Side-chain swaps at the interface of a nanobody with an acylphosphatase

The target was an acylphosphatase from Verrucomicrobiota: MTAKNVLYSGRVQGVGFRYSTKRIASGFDVTGWIKNLPDGRVELLAQALEADELEAFLEDIQQSSLSSHIRQREVNAIAAQPNLRGFSILRD

The starting binder was a nanobody of 113 residues: EVQLVESGGGVVQPGGSLRLSCVASRIDDGFDRMAWYRQTPGNQRDWLATISYEGNANYADSVKGRFTVSRDNAKNTVYLQMNSLRPEDTALYYCRDGLYDYWGQGTLVTVSS

The two are predicted to dock like this:
């Protein structure tokens, strides 16, 4: 189980970023969540059993139509998070 | 509801090729990203490839350059072309629609001399 936290900067709120990311996640066996931050960034937490699947999910985001909205991303490896089921959009 | 049916498995020699098919029988709002996995007895399933509706694909490192995923959206079908097959590619191969967490029954590929 491998996990990453990703912070997206740019024109990432109000453009369907979280919805599009959840659609992309459906192509992979990933768990986690995505939410808007008060500072205008979007935060993604994603987990997968295998590292190359997790990296492919993140690369798919960068290859998608979302790429034109992303000015910067910060990718941090984190410990796997317990009790995550599915992939959810968080409101807060 | 989606039903997924894989086919095209069989027995091949090392170095051989096979083409697998996955047909989706009912697609109301799914059939966007589709993926291939494989599993050997007693092990977790391995992700192999994912393809977007537009045909953009991502591959596991273990199969990159040997396997190619493609799709025919008019036929609701996804394909996996497997070349340069090795004995370690022996597994049950599944397609998946992750939007509803649907899996097919699998098609068996055996690579042996």
């Amino acid at each position: 189980m491998t996990a990453k936290n990703v912070l997206y900067s740019g024109r990432v709120q109000g453009v369907g970023f979280r919805y599009s990311t959840k659609r992309i996640a459906s192509g992979f066996d990933v768990t986690g969540w995505i939410k808007n931050l008060p500072d205008g960034r979007v935060e993604l937490l994603a987990q997968a059993l295998e590292a190359d699947e997790l990296e492919a999910f993140l690369e798919d985001i960068q290859q998608s139509s979302l790429s034109s909205h992303i000015r910067q991303r910060e990718v941090n490896a984190i410990a796997a998070q317990p009790n995550l089921r599915g992939f959810s959009i968080l409101r807060d | 509801e989606v039903q997924l049916v894989e086919s095209g498995g069989g027995v091949v020699q090392p170095g051989g090729s096979l083409r697998l098919s996955c047909v989706a029988s009912r697609i109301d709002d799914g059939f966007d990203r589709m993926a291939w996995y494989r599993q050997t007895p007693g092990n977790q399933r391995d992700w192999l490839a994912t393809i977007s509706y537009e045909g953009n694909a991502n591959y596991a490192d273990s199969v990159k350059g040997r396997f190619t995923v493609s799709r025919d959206n008019a036929k609701n079908t996804v394909y996996l072309q497997m070349n340069s097959l090795r004995p370690e590619d022996t597994a049950l191969y599944y397609c998946r629609d992750g939007l509803y967490d649907y899996w097919g029954q699998g098609t068996l590929v055996t690579v042996s001399s």

The site comprised two helical stretches of the target, around Arg23 to Gly27 and Asp52 to Gln63, and their adjoining loops. In the binder's first complementarity-determining region (CDR1), Asp32 formed a salt bridge with target Arg23, and Arg33 formed another with target Asp60. Thr50 in CDR2, Arg96 in CDR3 and framework Tyr37 hydrogen-bonded to the target backbone from Gly27 to Asp29, while framework Trp47 lay against target Phe28, Asp52, Glu53 and Ala56. Numbering is sequential and follows no antibody scheme. All structures and outcomes were predicted by computation, and none was measured.

The first trial made the swap Asn56Arg, after which predicted binding improved. Asn56, in CDR2, had no stable partner, whereas the longer, positively charged arginine formed a salt bridge with target Asp60 and both packed against and hydrogen-bonded to target Gln63. This variant became the best design so far.

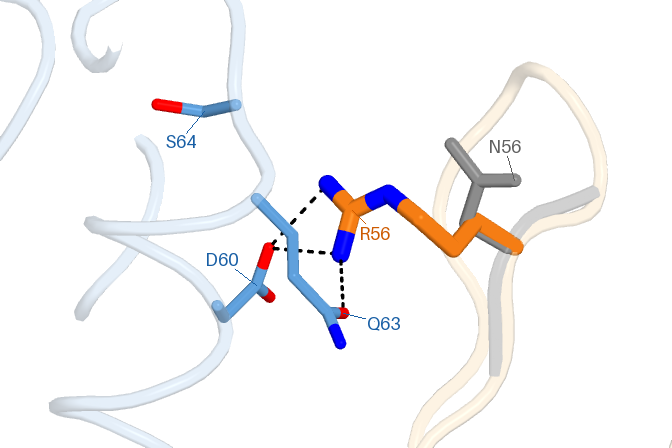
Asn56Arg beside target Asp60, Gln63 and Ser64, with the old side chain gray, the new one orange and target residues blue. Only one of the repeated predictions is pictured each time, with dashes for its possible hydrogen bonds; the text counts only contacts that most of the models share.

The Arg33Tyr/Arg56Tyr/Asn58Thr/Arg96Val variant was predicted to bind far worse than the best design so far, and was discarded. It could not be placed reliably on the target. Removing three arginines that had paired with target Asp60 or Asp29 was a plausible cause, but no single swap could be blamed.

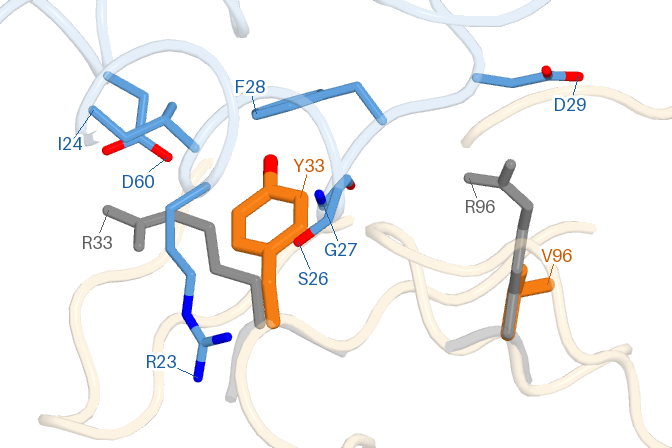
Arg33Tyr and Arg96Val overlaid on the earlier pose, near target Arg23, Gly27, Asp29 and Asp60.

Asp29Glu was expected to leave the binder about as able to bind. The binder's own Asp29, in CDR1, only grazed target Arg23, and the longer glutamate found no lasting contact. Aspartate was retained.

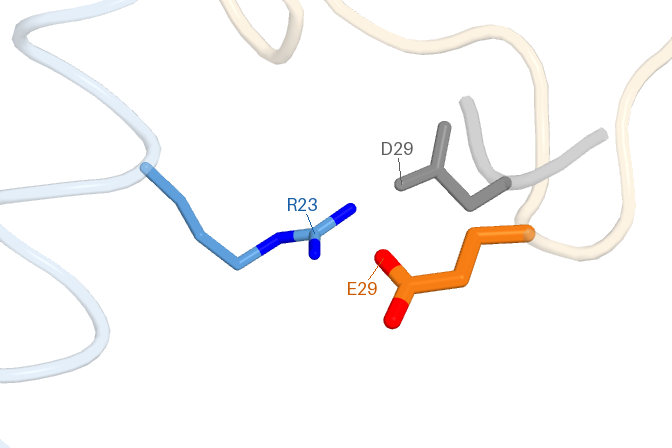
Binder Asp29Glu near target Arg23.

With Arg33Asn/Asn58Met/Arg96Asp/Gly98Tyr, modelled binding was far weaker, and no dependable pose emerged. The set removed salt bridges to target Asp60 and Asp29, put an acid where the latter's partner had been, and enlarged a glycine beside target Ser26. Any of these might have contributed, and none was kept.

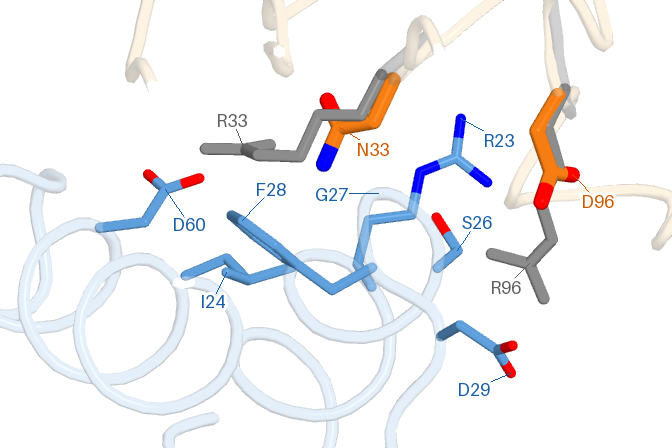
Arg33Asn and Arg96Asp overlaid on the earlier pose, near target Gly27, Phe28, Asp29 and Asp60.

For Gly98Ala alone, predicted binding moved sharply downward. Gly98, in CDR3, had shared a main-chain hydrogen bond with target Ser26, and the variant's placement was uncertain. Even a methyl group may have obstructed this close approach or disfavored the backbone conformation it required, so glycine stayed.

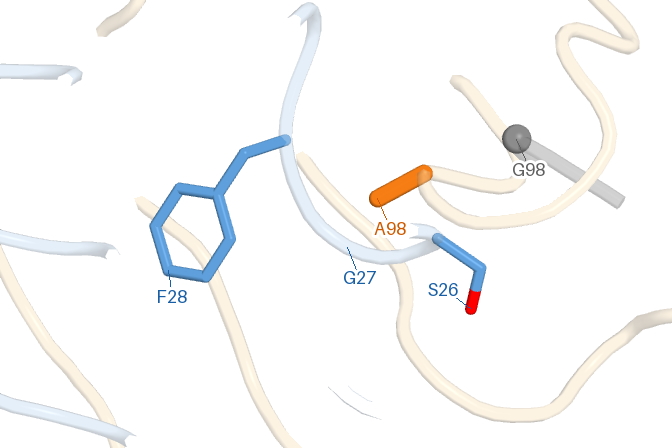
Gly98Ala overlaid on the earlier pose, beside target Ser26, Gly27 and Phe28.

Modelled in complex with the target, Gly30Ser/Arg56Leu/Asn58Thr/Leu99Phe seemed a weaker binder and was set aside. Leu56 lost the salt bridge to target Asp60 and the hydrogen bond to Gln63. Phe99 only brushed target Arg23 and Ser26, where leucine had rested against Ser26, and binder Trp47 lost a backbone hydrogen bond to target Glu50. Thr58 still met target Ala56, and Ser30 remained unengaged. The individual effects could not be separated.

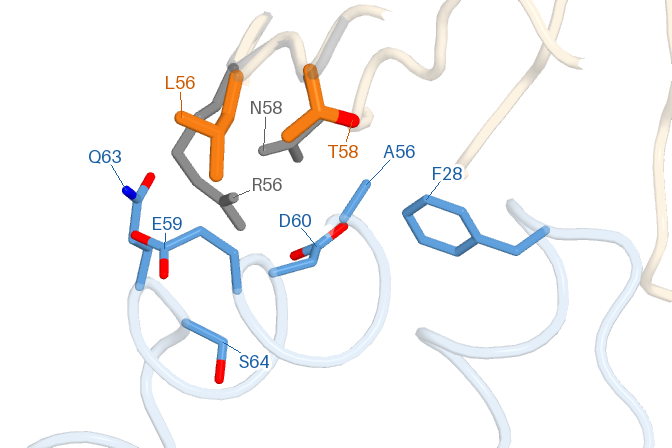
Arg56Leu and Asn58Thr near target Ala56, Asp60 and Gln63.

Predicted binding after Arg33Trp deteriorated greatly, and the swap was dropped. Arginine had lain against target Ile24 and Gly27 while pairing with Asp60. Tryptophan gave no trustworthy pose, perhaps because its bulky double ring could not be accommodated there.

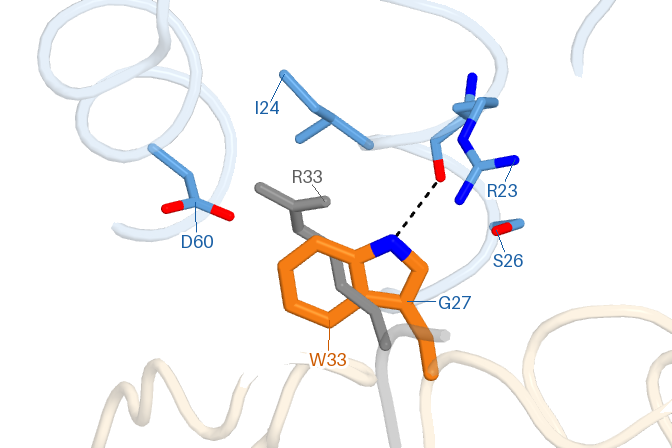
Arg33Trp among target Arg23, Ile24, Gly27 and Asp60.

As for Gly30Ala, it was predicted to bind about the same. Neither residue made steady contact from this CDR1 position, and the best design so far was unchanged.

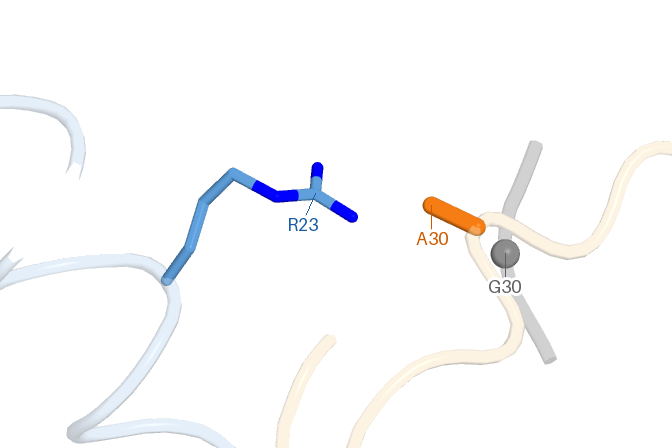
Gly30Ala near target Arg23.

Gly30Leu/Arg33Phe/Arg56Asn/Leu99Met was expected to leave the binder far less able to bind, and was rejected. No reliable complex was obtained. Both arginines that had paired with target Asp60 were gone, a possible explanation that this combined trial could not establish.

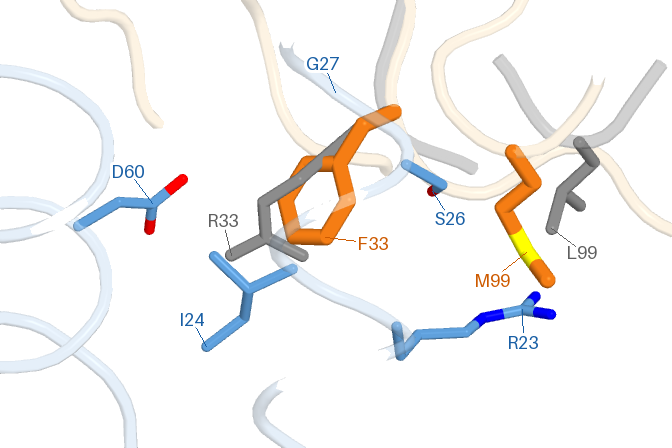
Arg33Phe and Leu99Met overlaid on the earlier pose, near target Arg23, Ser26 and Asp60.

With Arg56Thr, the binder appeared in the prediction to bind far less tightly. The short, neutral threonine lost the salt bridge to target Asp60 and scarcely reached Gln63, suggesting that length and charge both mattered. Arginine was retained.

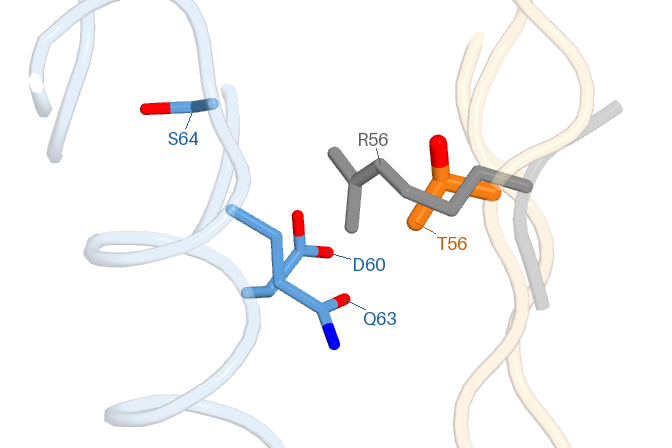
Arg56Thr beside target Asp60, Gln63 and Ser64.

Asp32Thr sent predicted binding steeply downward and was not adopted. Asp32 had packed against target Arg23 and complemented its charge. Without it the binder could not be positioned with confidence, which suggested that the pair helped to anchor CDR1.

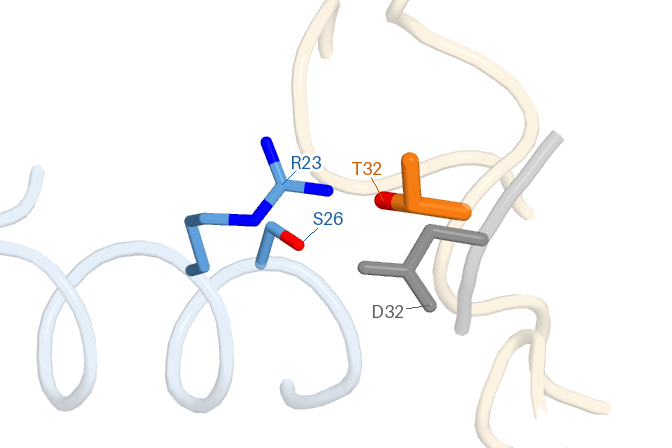
Asp32Thr beside target Arg23 and Ser26.

The Arg33Tyr variant, modelled with the target, seemed a stronger binder. Tyrosine exchanged the salt bridge to target Asp60 for a hydrogen bond and lay against target Arg23, Ile24, Gly27 and Asp60. Its single ring and hydroxyl apparently suited a surface that offered both packing and a polar partner. Elsewhere, binder Glu54 gained a salt bridge to target Arg23, and Asn58 a hydrogen bond to target Asp60. Binder Arg56 reached target Ser64 but lost its hydrogen bond to Gln63, and binder Tyr37 ceased packing against target Asp29. Arg33Tyr joined Asn56Arg in the best design so far, showing that the earlier failed combination had concealed a useful swap.

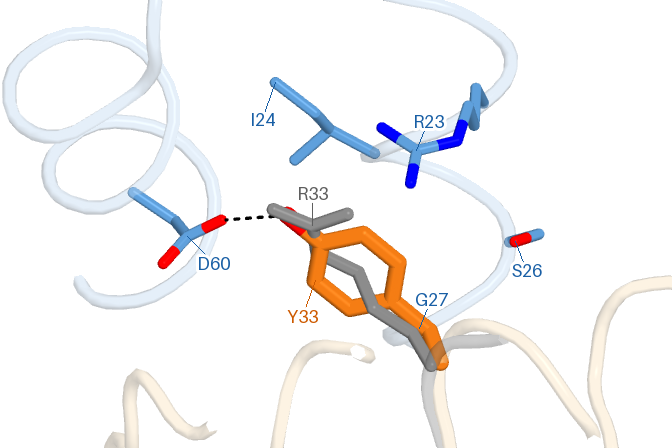
Arg33Tyr among target Arg23, Ile24, Gly27 and Asp60.

Computed binding after Asp32Glu deteriorated. Glutamate kept the salt bridge to target Arg23 but no longer packed against it, and binder Glu54 lost its own bridge to that arginine. Charge alone thus seemed insufficient, and the shorter aspartate stayed.

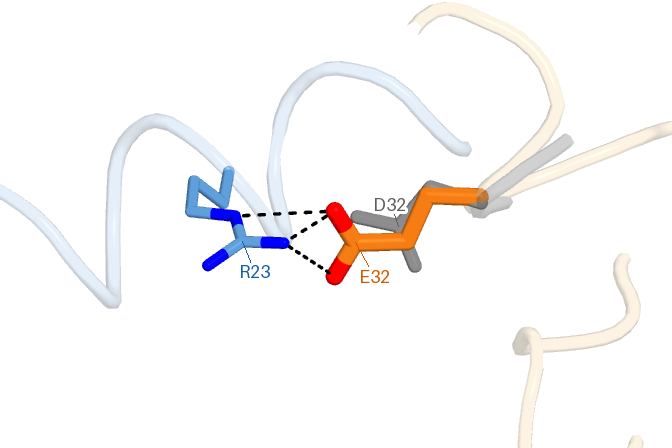
Asp32Glu beside target Arg23.

The Arg56Phe variant was predicted to bind far worse and was discarded. The ring still lay against target Asp60 and Gln63, but the salt bridge and the contact with target Ser64 disappeared, as did the packing of binder Asp32 against target Arg23. Bulk apparently could not replace charge.

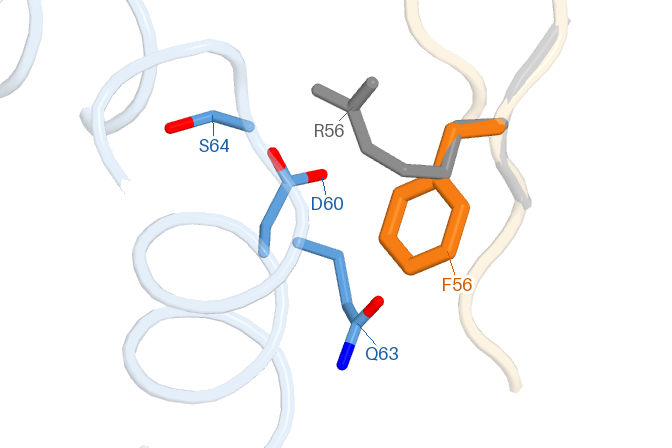
Arg56Phe beside target Asp60, Gln63 and Ser64.

Gly30Pro/Phe31Leu/Tyr53Phe/Asn58Tyr was expected to leave the binder better able to bind. Tyr58, in CDR2, preserved the hydrogen bond to target Asp60 and lay along the helix at target Ala56, Glu59 and Asp60, whereas asparagine had met Phe28 and Ala56. Binder positions 30 and 31 remained unengaged, and position 53 still only grazed target Arg23. Binder Tyr37 regained its packing against target Asp29, while Arg56 lost its packing against target Asp60. The broader contact of Tyr58 was a plausible contributor, but it was not isolated, and all four swaps entered the best design so far.

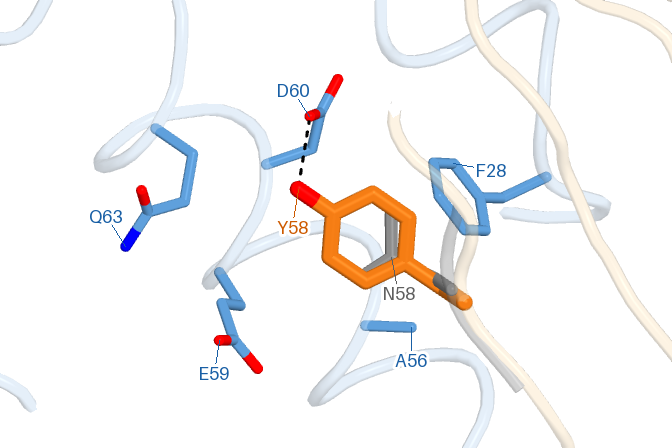
Asn58Tyr near target Phe28, Ala56, Glu59 and Asp60.

With Pro30Gly, the modelled binder appeared to bind about as tightly. Neither residue engaged the target steadily, so proline had probably added little to the preceding gain, although it remained in place.

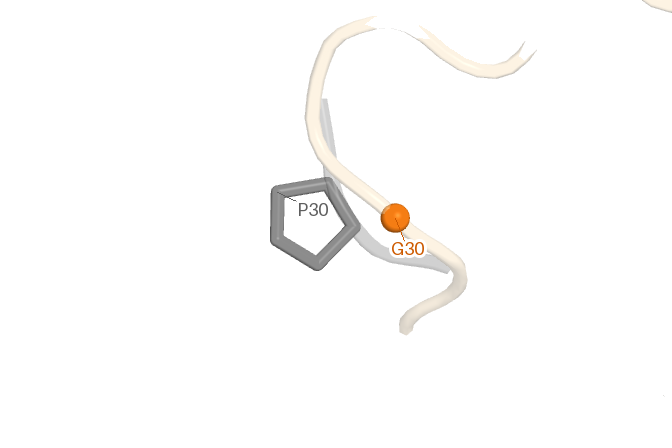
Pro30Gly, with no target residue close enough to be drawn.

For Arg56Asn, the predicted direction of binding was downward. The original asparagine only skimmed target Asp60, giving up the salt bridge and the contact with Gln63. Binder Tyr58 gained packing against target Phe28, while Tyr37 lost its packing against target Asp29. Arginine was again retained.

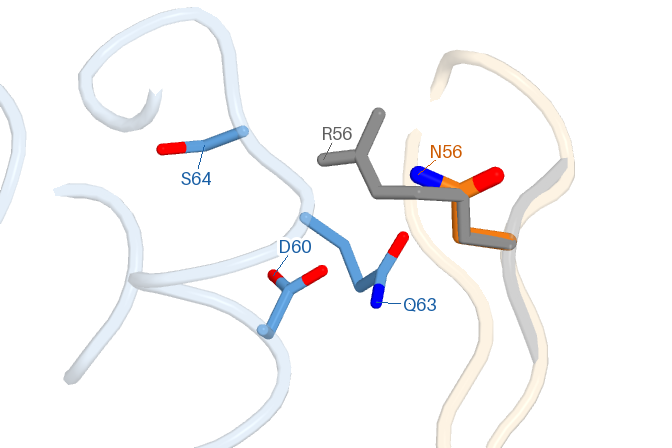
Arg56Asn beside target Asp60, Gln63 and Ser64.

In the modelled complex, the Asp28Thr variant seemed no different as a binder. This CDR1 position had no consistent partner with either side chain, and the swap was not carried forward.

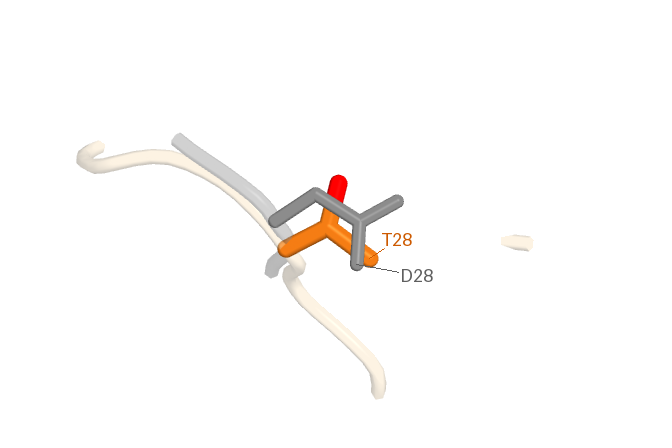
Asp28Thr, with no target residue close enough to be drawn.

Predicted binding after Tyr33Ser deteriorated. Serine made only glancing contact with target Arg23, Ser26 and Gly27, and lost the hydrogen bond to Asp60. A hydroxyl apparently needed the ring to deliver it and to cover the helix, so tyrosine stayed.

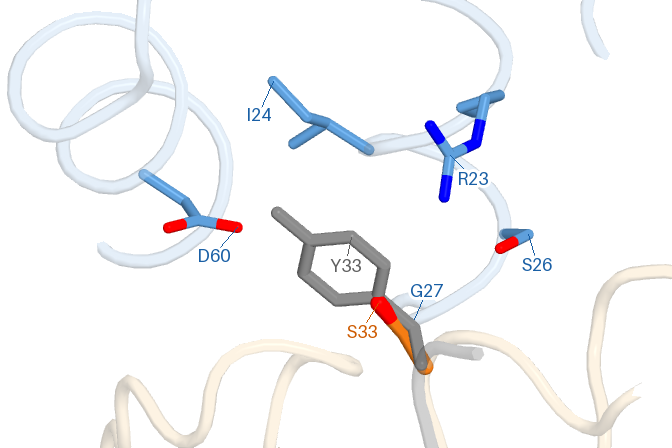
Tyr33Ser among target Arg23, Ser26, Gly27 and Asp60.

The best design overall carried Gly30Pro/Phe31Leu/Arg33Tyr/Tyr53Phe/Asn56Arg/Asn58Tyr. Its interface was modelled with confidence, and it was predicted to bind far better than the starting nanobody. Its sequence was: EVQLVESGGGVVQPGGSLRLSCVASRIDDPLDYMAWYRQTPGNQRDWLATISFEGRAYYADSVKGRFTVSRDNAKNTVYLQMNSLRPEDTALYYCRDGLYDYWGQGTLVTVSS

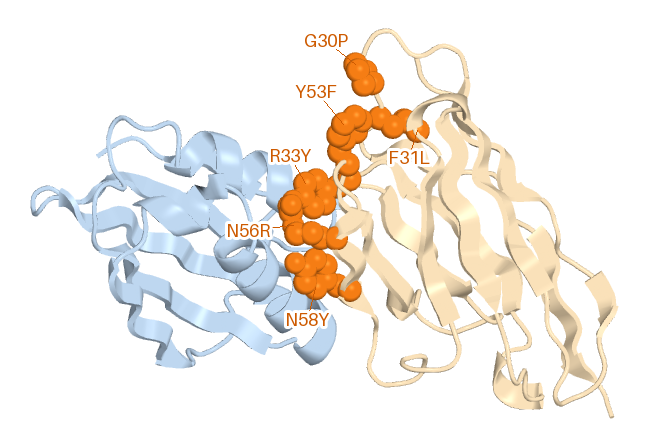
The final complex, with the target pale blue, the binder pale orange and side chains that differ from the start as orange spheres.

Taken together, the predictions favored a binder that surrounded target Asp60 with complementary side chains. Position 56 did best with the long, positive arginine, and position 33 with tyrosine, which combined packing with a hydrogen bond. Tyr58 also engaged Asp60, although its support came only from a combined trial. Beside the other helix, the predictions favored a short acid at binder position 32, facing target Arg23, and glycine at 98, against target Ser26. Binder Tyr37, Trp47, Thr50 and Arg96 held the region around target Phe28 and Asp29, but none was tested alone.

The predictions argued against neutral residues at binder position 56, tryptophan or serine at 33, lengthening or neutralizing Asp32, and adding a side chain at 98. Single swaps at binder positions 28 to 30, which had little or no contact with the target, made little predicted difference.